Side-chain swaps in a minibinder directed at YeaP

The target is the probable diguanylate cyclase YeaP from an uncultured Dorea species.

Target sequence: MPNYPDSIQDLEPLSGLYIRKRFLNEVRTFLDQKHPQGWCIVAIDIENFKLFNDWYGQDSGDYLLLEIAAYLRNLHQEDNYITGHFSADDFFICMPDDSHKLRHIYATIYHYIDKLEQDDSFFHPSASIRLKTNL

Starting binder sequence: MRLRLFLFRFSKDGNELVVRVKVMSSDENGGLVIDFEYDFVVSISDDDDDDERVTETPSSSDDAVSSFSSFESAFPKARELIRALRRLLADDE

The predicted pose of the binder on its target:
């Protein structure tokens, strides 16, 4: 059977990643077929994401989510990776327990956040002292 | 904004699911470090028991989070994920 395209209701509207129910079902099916040793689930957590949206607008926050989502969709195309987006900034990955890959994932998302926070665009509505310390 | 990863490892020991959680974040240089590490024991066959038994807590007593209740308060996402996975892995309904 060719993989029938996922219905739109199985995908999170902003990111195109699996919603919670579909992610967990895919992980269950995958782990039933494999030995669970050597696998992990990774939850990505961004502290102060709401504060960032409050200061810079939801469009800036959505840009970050879209960059993360694009990266995770590319991971999902690799064998042994299942990715999901449950809500807001809650992203999940089922993947091999590979510390080098985990560090690369962290560094990539860290870079997206760092790049976004160092944007000292002239039109950012800002009360943040951090914009003034970008030298 | 601060990026953290919650790493969940699973092993099945008879009727129990052992879940090991590592919480990782960056140091001042952007290097990835382990902030916390916890073991949870969840019964797969008892769907009415929502309490998780913490039978082996790694000795990371220099951290602010050293018990399950403290962990729960700080990381509610972890509890929801563990509960969801317990239901999926139990599959005896």
């Amino acid at each position: 059977m060719p993989n029938y395209p996922d219905s739109i209701q199985d995908l999170e509207p902003l990111s195109g990643l699996y919603i919670r129910k579909r992610f967990l079902n895919e992980v269950r099916t995958f782990l039933d077929q494999k030995h669970p040793q050597g696998w992990c689930i990774v939850a990505i957590d961004i502290e102060n994401f709401k504060l960032f949206n409050d200061w810079y607008g939801q469009d800036s926050g959505d840009y970050l989510l879209l960059e993360i989502a694009a990266y995770l969709r590319n991971l999902h195309q690799e064998d042994n990776y299942i990715t999901g987006h449950f809500s807001a900034d809650d992203f999940f990955i089922c993947m091999p327990d590979d510390s080098h890959k985990l560090r690369h994932i962290y560094a990539t998302i860290y870079h997206y956040i760092d790049k976004l926070e160092q944007d000292d665009s002239f039109f950012h509505p800002s009360a943040s002292i951090r914009l003034k310390t970008n030298l | 904004m601060r990026l953290r990863l919650f790493l969940f490892r699973f092993s099945k020991d008879g009727n129990e699911l052992v879940v090991r959680v590592k919480v990782m974040s960056s140091d001042e240089n952007g290097g990835l470090v382990i902030d916390f590490e916890y073991d949870f024991v969840v019964s797969i066959s008892d769907d009415d028991d929502d309490d998780e038994r913490v039978t082996e807590t790694p000795s990371s007593s220099d951290d602010a989070v050293s018990s399950f209740s403290s962990f729960e308060s700080a990381f509610p996402k972890a509890r929801e994920l563990i509960r969801a996975l317990r239901r999926l892995l139990a599959d005896d309904e």

All structures and binding outcomes described here are computed predictions, not laboratory measurements.

Trial 1 swaps the binder's M to L at position 1 and K to R at position 77. With these swaps, affinity will probably stay put. L1 keeps the target's I46, F52 and I113 but loses F49 and L64, while R77 gives up the lysine's salt bridges to target D45 and D90. The lost contacts appear dispensable here, and the starting design remains the incumbent, the best so far.

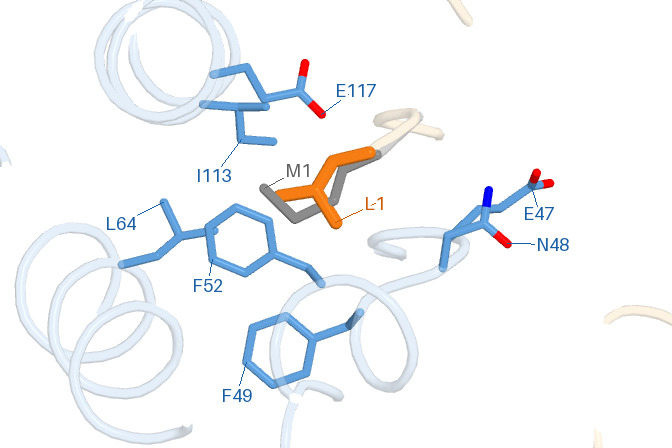
M to L at position 1 near target F49, F52 and I113, with the old side chain gray, the new one orange and target residues blue. In every panel, a dashed line is a polar contact in that particular model; the text follows the consensus of the predictions, so the two can differ.

Given L to Y at position 5, R to N at 9 and L to A at 81, the trial 2 variant is expected to roughly equal the incumbent. Y5 still lies against target V42 and I44 and adds hydrogen bonds to the backbone of L102 and Y106. N9 trades a salt bridge with target D97 for a hydrogen bond, and A81 loses target I41. Gains and losses may cancel, and the incumbent stays.

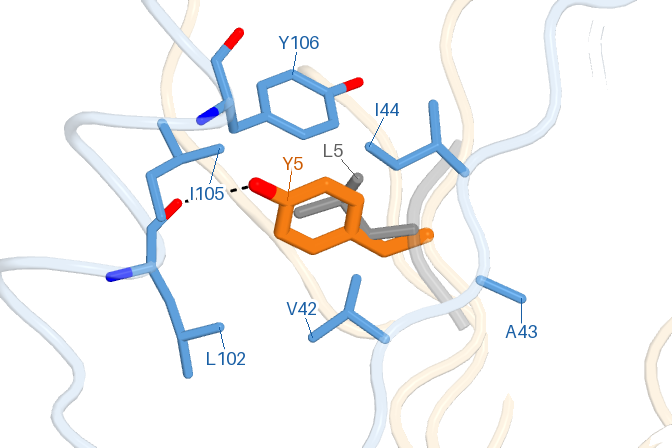
L to Y at position 5 near target V42, I44 and Y106.

Trial 3 swaps L to F at position 3 and F to E at 10, for a predicted loss of affinity. L3 normally nestles among target Y106, I109, Y110 and I113, and F10 rests on target I41. Crowding at one site or a charge at the other could be responsible, but the variant has no reliable pose to examine.

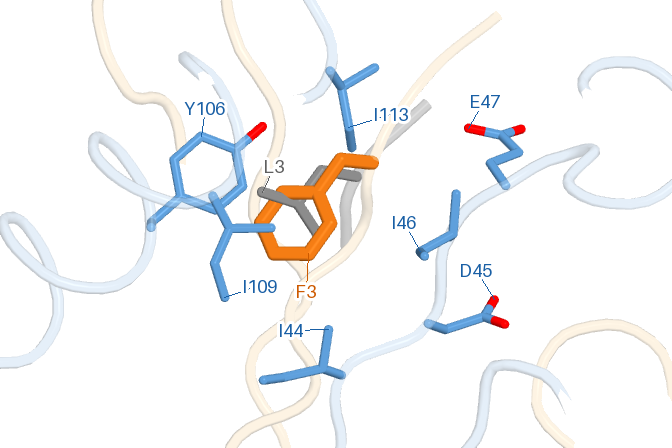
L to F at position 3 near target Y106, I109 and I113.

Trial 4 brings M to W at position 1, L to I at 81 and D to E at 91, and predicted binding resembles the incumbent's. W1 leaves the target's I46, F49, F52 and L64 to lie against Y110, I113 and E117. I81 loses target I41, while E91 forms a salt bridge with target R28, perhaps compensating. None is retained.

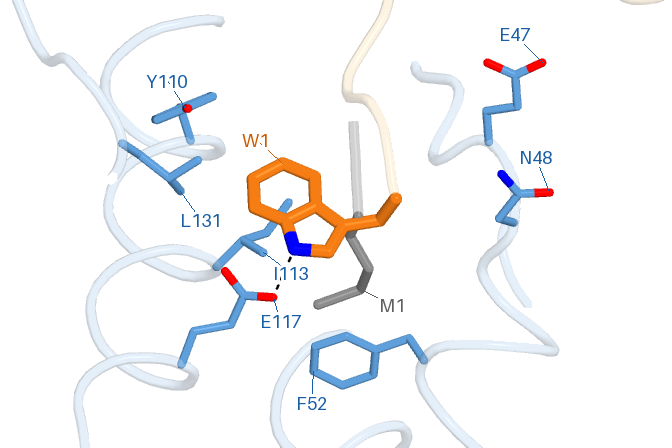
M to W at position 1 near target Y110, I113 and E117.

With S to P at position 26, L to M at 32 and K to S at 77 in trial 5, affinity will probably increase. P26 trades hydrogen bonds with target Y106 for packing on Y110, and M32 keeps target R103 and Y106. S77 drops the salt bridges and touches target F92, while the binder's F75 settles onto target A43 and F92. Better nonpolar packing is a plausible cause, though no single swap can be credited. This variant becomes the incumbent.

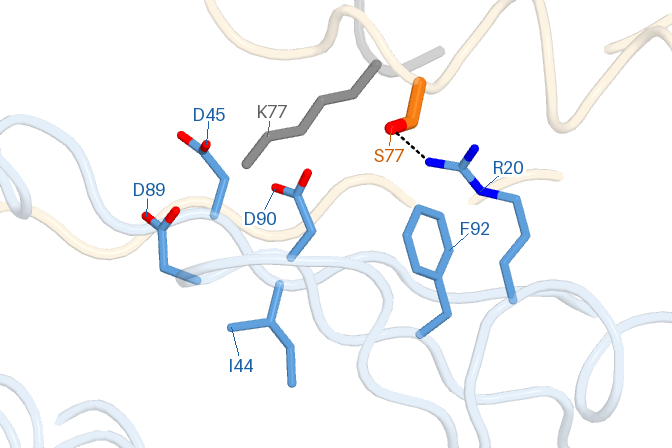
K to S at position 77 near target D45, D90 and F92.

Given A to S at position 74 and L to H at 88, the trial 6 variant is expected to fall short of the incumbent. S74 loses a marginal contact with target D45. H88 stays against target R28 and adds hydrogen bonds to its backbone and to D32, but these may not repay the loss of a nonpolar side chain.

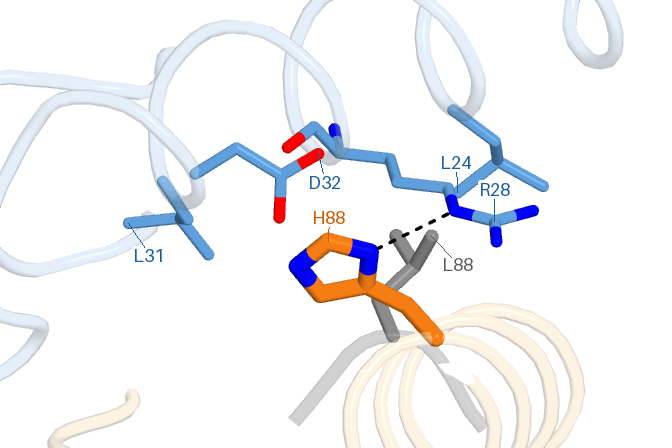
L to H at position 88 near target R28 and D32.

Trial 7 swaps R to V at position 4, F to M at 8 and G to S at 30, and affinity is predicted to drop. V4 and M8 preserve their backbone pairing with the target's strand, but valine cannot replace the arginine's salt bridges to target D45 and E47, a likely cost. S30 loses the glycine's light touch on target Y106 and Y110.

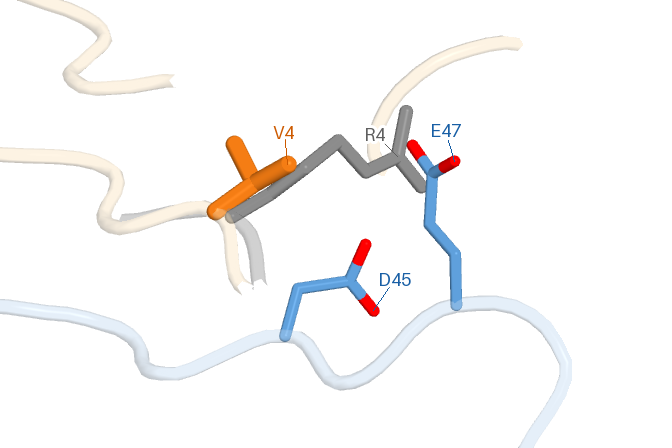
R to V at position 4 near target D45 and E47.

Trial 8 introduces R to L at position 9 and L to F at 81, and modelled binding trails the incumbent's. L9 touches target D97 without pairing with its charge. F81 exchanges target F92 for L24, which the binder's A84 no longer reaches, suggesting that the ring disturbs the helix's fit.

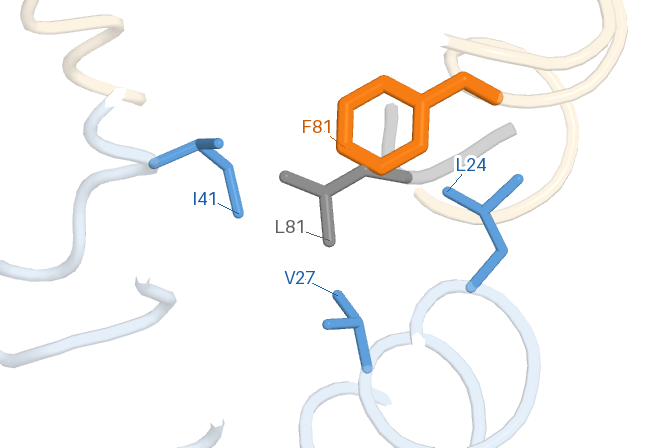
L to F at position 81 near target L24 and I41, with the old binder overlaid on the new pose.

With F to V at position 6, G to D at 31 and D to E at 62 in trial 9, affinity will probably decrease. V6 keeps its backbone bond to target A43 but no longer covers D45, and D31 loses a slight contact with target Y106. Position 62 has no steady target contact either way, so the other swaps are likelier causes.

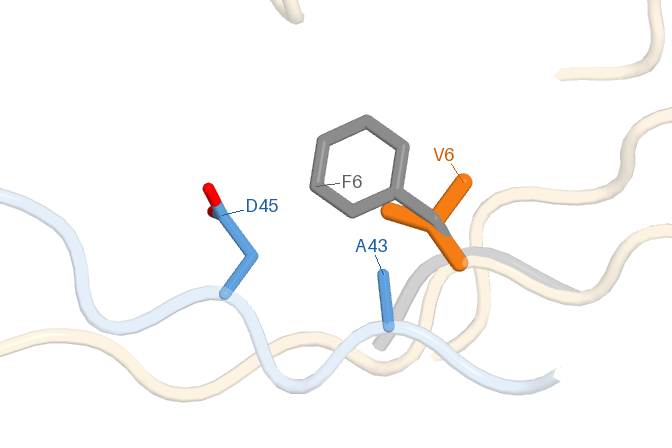
F to V at position 6 near target A43 and D45.

Given M to V at position 1 and G to P at 31, the trial 10 variant is expected to fall far short of the incumbent. V1 keeps only target F52 and I113, losing the backbone bond to E117. Valine may be too short where leucine and tryptophan were tolerated. P31, which makes no steady target contact, may also distort the binder's third strand.

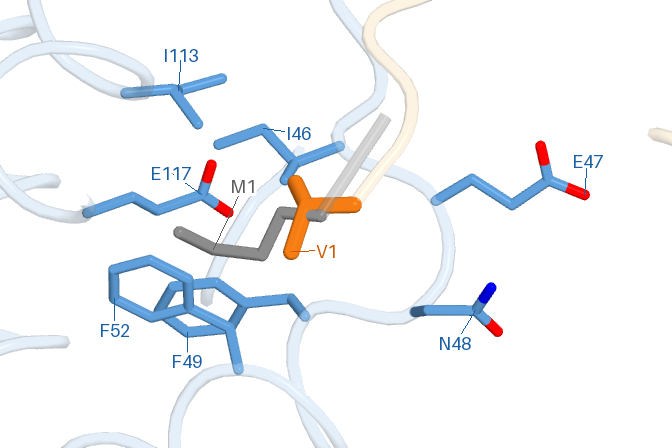
M to V at position 1 near target F52, I113 and E117.

Trial 11 swaps L to P at position 3 and F to V at 6, for a large predicted loss of affinity. V6 again uncovers target D45, and P3 loses target I109. Proline also lacks an amide hydrogen and fits strands poorly, which may explain why this drop exceeds that of trial 9.

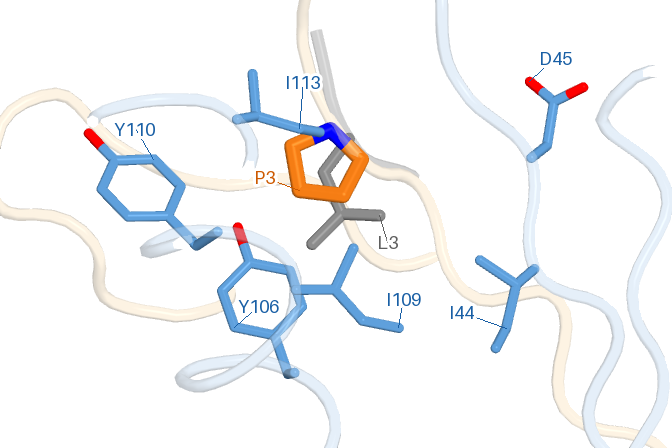
L to P at position 3 near target Y106, I109 and I113.

Trial 12 combines R to K at position 9, G to Y at 30 and S to W at 77, and predicted binding lags behind the incumbent's. K9 preserves the salt bridge to target D97, while Y30 finds no steady partner. W77 reaches target A43 and F92, but the binder's F75 loses both, so the tryptophan seems merely to displace a neighbor.

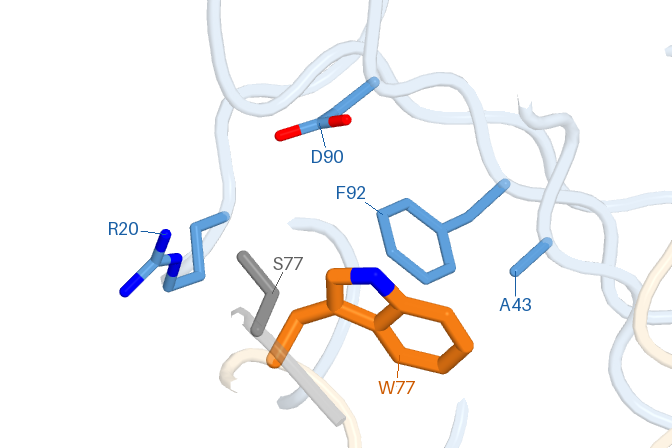
S to W at position 77 near target A43 and F92.

With F to Y at position 8 and L to I at 88 in trial 13, affinity will probably rise. Y8 pairs with and rests on target I41 just as phenylalanine does. I88 keeps target R28 and also reaches L31, so its branched shape may suit this helix surface better. Both swaps enter the incumbent.

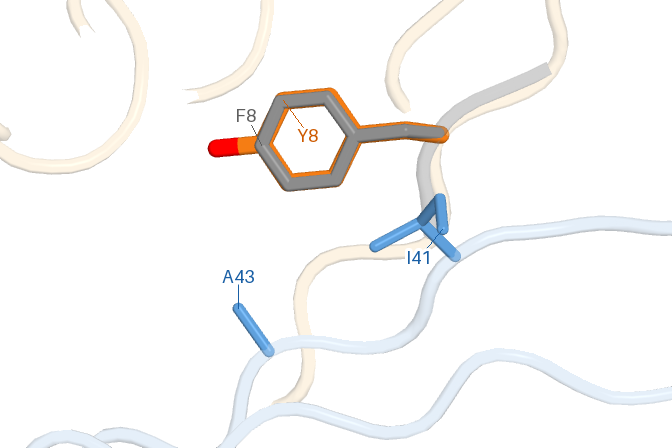
F to Y at position 8 near target I41 and A43.

Given R to Y at position 4, F to I at 6 and G to L at 31, the trial 14 variant is expected to bind far more weakly than the incumbent. Y4 forfeits the salt bridges to target D45 and E47, and I6 shifts from target D45 to A43. The binder's backbone at 30 and 31 also loses its hydrogen bonds to target Y106. Strand pairing survives at 4 and 6, but apparently does not suffice.

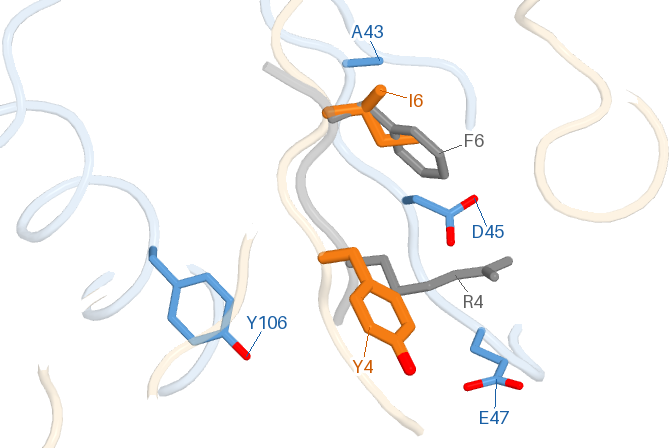
R to Y at position 4 and F to I at 6 near target A43, D45 and E47.

Trial 15 swaps M to Q at position 1, R to L at 2 and L to K at 3, and predicted affinity falls steeply. The pose shifts: Q1 and K3 leave their hydrophobic sites, L2 takes over target I46, F52 and I113, and the binder's R4 pairs with target E47 instead of D45. The strand seems to slide so as to keep nonpolar side chains buried.

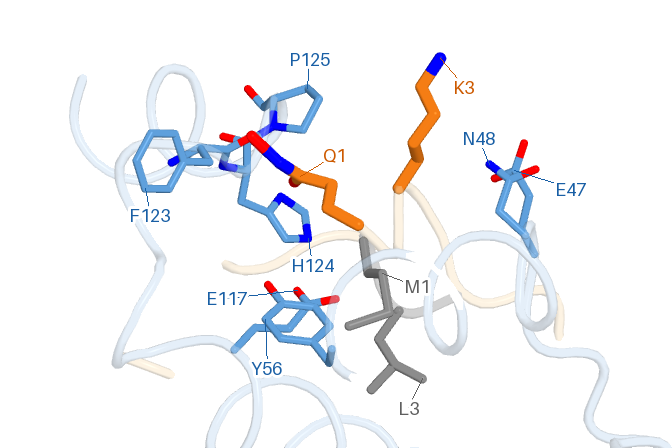
M to Q at position 1 and L to K at 3 near target E47, N48 and E117, with the old binder overlaid on the new pose.

Trial 16 makes A to G at position 84 and D to R at 92, and modelled binding surpasses the incumbent's. D92 sits close to the like charge of target D32, whereas R92 lies against target L31 and hydrogen bonds to its backbone. G84 only grazes target L24, which the binder's I88 now contacts instead of L31. Relief of repulsion plausibly contributes, and both swaps carry forward.

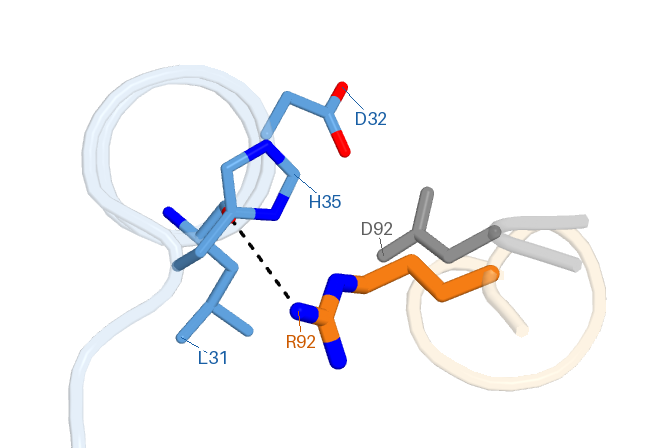
D to R at position 92 near target L31 and D32.

With F to W at position 6, P to A at 26 and L to A at 85 in trial 17, affinity will probably decrease sharply. W6 still covers target D45 and adds a hydrogen bond to it, while A26 moves from target Y110 to Y106. A85 loses target L24 and I41, probably leaving a hollow beneath the binder's helix.

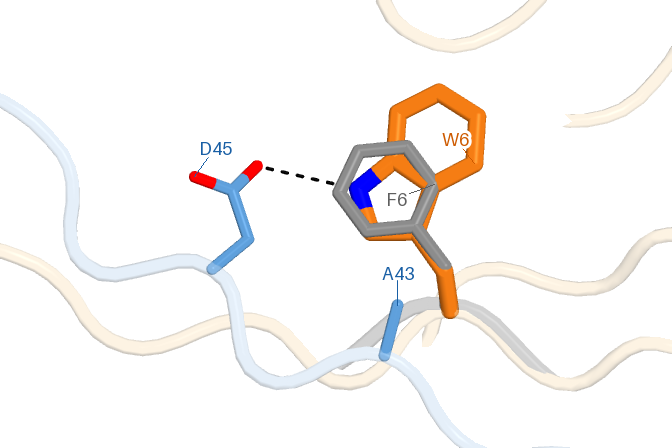
F to W at position 6 near target A43 and D45.

Given L to A at position 7 and I to L at 88, the trial 18 variant is expected to bind less well than the incumbent. A7 only brushes target C40, against which leucine packs. L88 keeps target L24 and R28, but the binder's R92 no longer rests on target L31. Either loss of packing could account for the result.

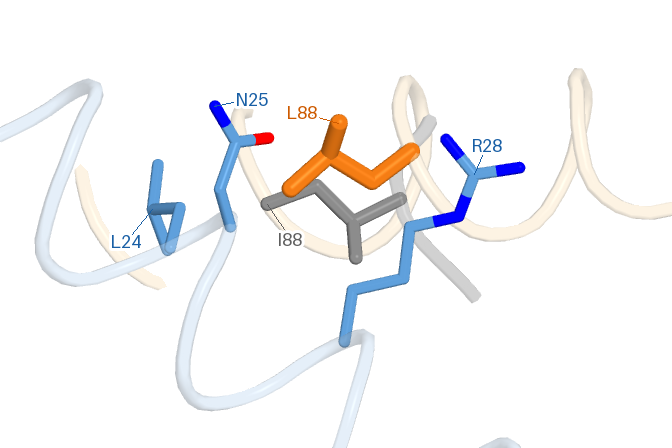
I to L at position 88 near target L24 and R28, with the old binder overlaid on the new pose.

The best design is therefore that of trial 16, which includes the swaps of trials 5 and 13. It has a confidently modelled interface and is predicted to bind far better than the start.

Final binder sequence: MRLRLFLYRFSKDGNELVVRVKVMSPDENGGMVIDFEYDFVVSISDDDDDDERVTETPSSSDDAVSSFSSFESAFPSARELIRGLRRILADRE

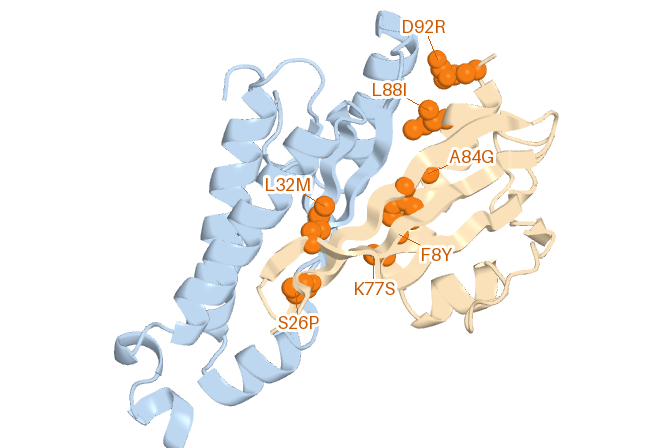
The final complex, with the target pale blue, the binder pale orange and side chains that differ from the start as orange spheres.

The predictions favor a binder whose first strand pairs, through positions 2, 4, 6 and 8, with target E47, D45, A43 and I41. Along it they favor a sizeable hydrophobic residue at 1 near target F52 and I113, leucine at 3 among Y106, I109 and Y110, and leucine at 7 against C40. Arginine at 4 and phenylalanine at 6 suit the acidic patch around target D45, and an aromatic ring at 8 covers I41. Target Y106 and Y110 appear well served by binder P26, M32 and the glycines at 30 and 31. On the binder's helix, the preference is for a small residue at 77 and aliphatic side chains at 81, 85 and 88 facing target F92, I41, L24 and R28, followed by arginine rather than aspartate at 92.

The predictions disfavor polar residues at 1 and 3, proline in the pairing strand, replacing those glycines, rings at 77 or 81, and trimming the leucines at 7 and 85. Because every trial combines swaps, each of these preferences remains an inference.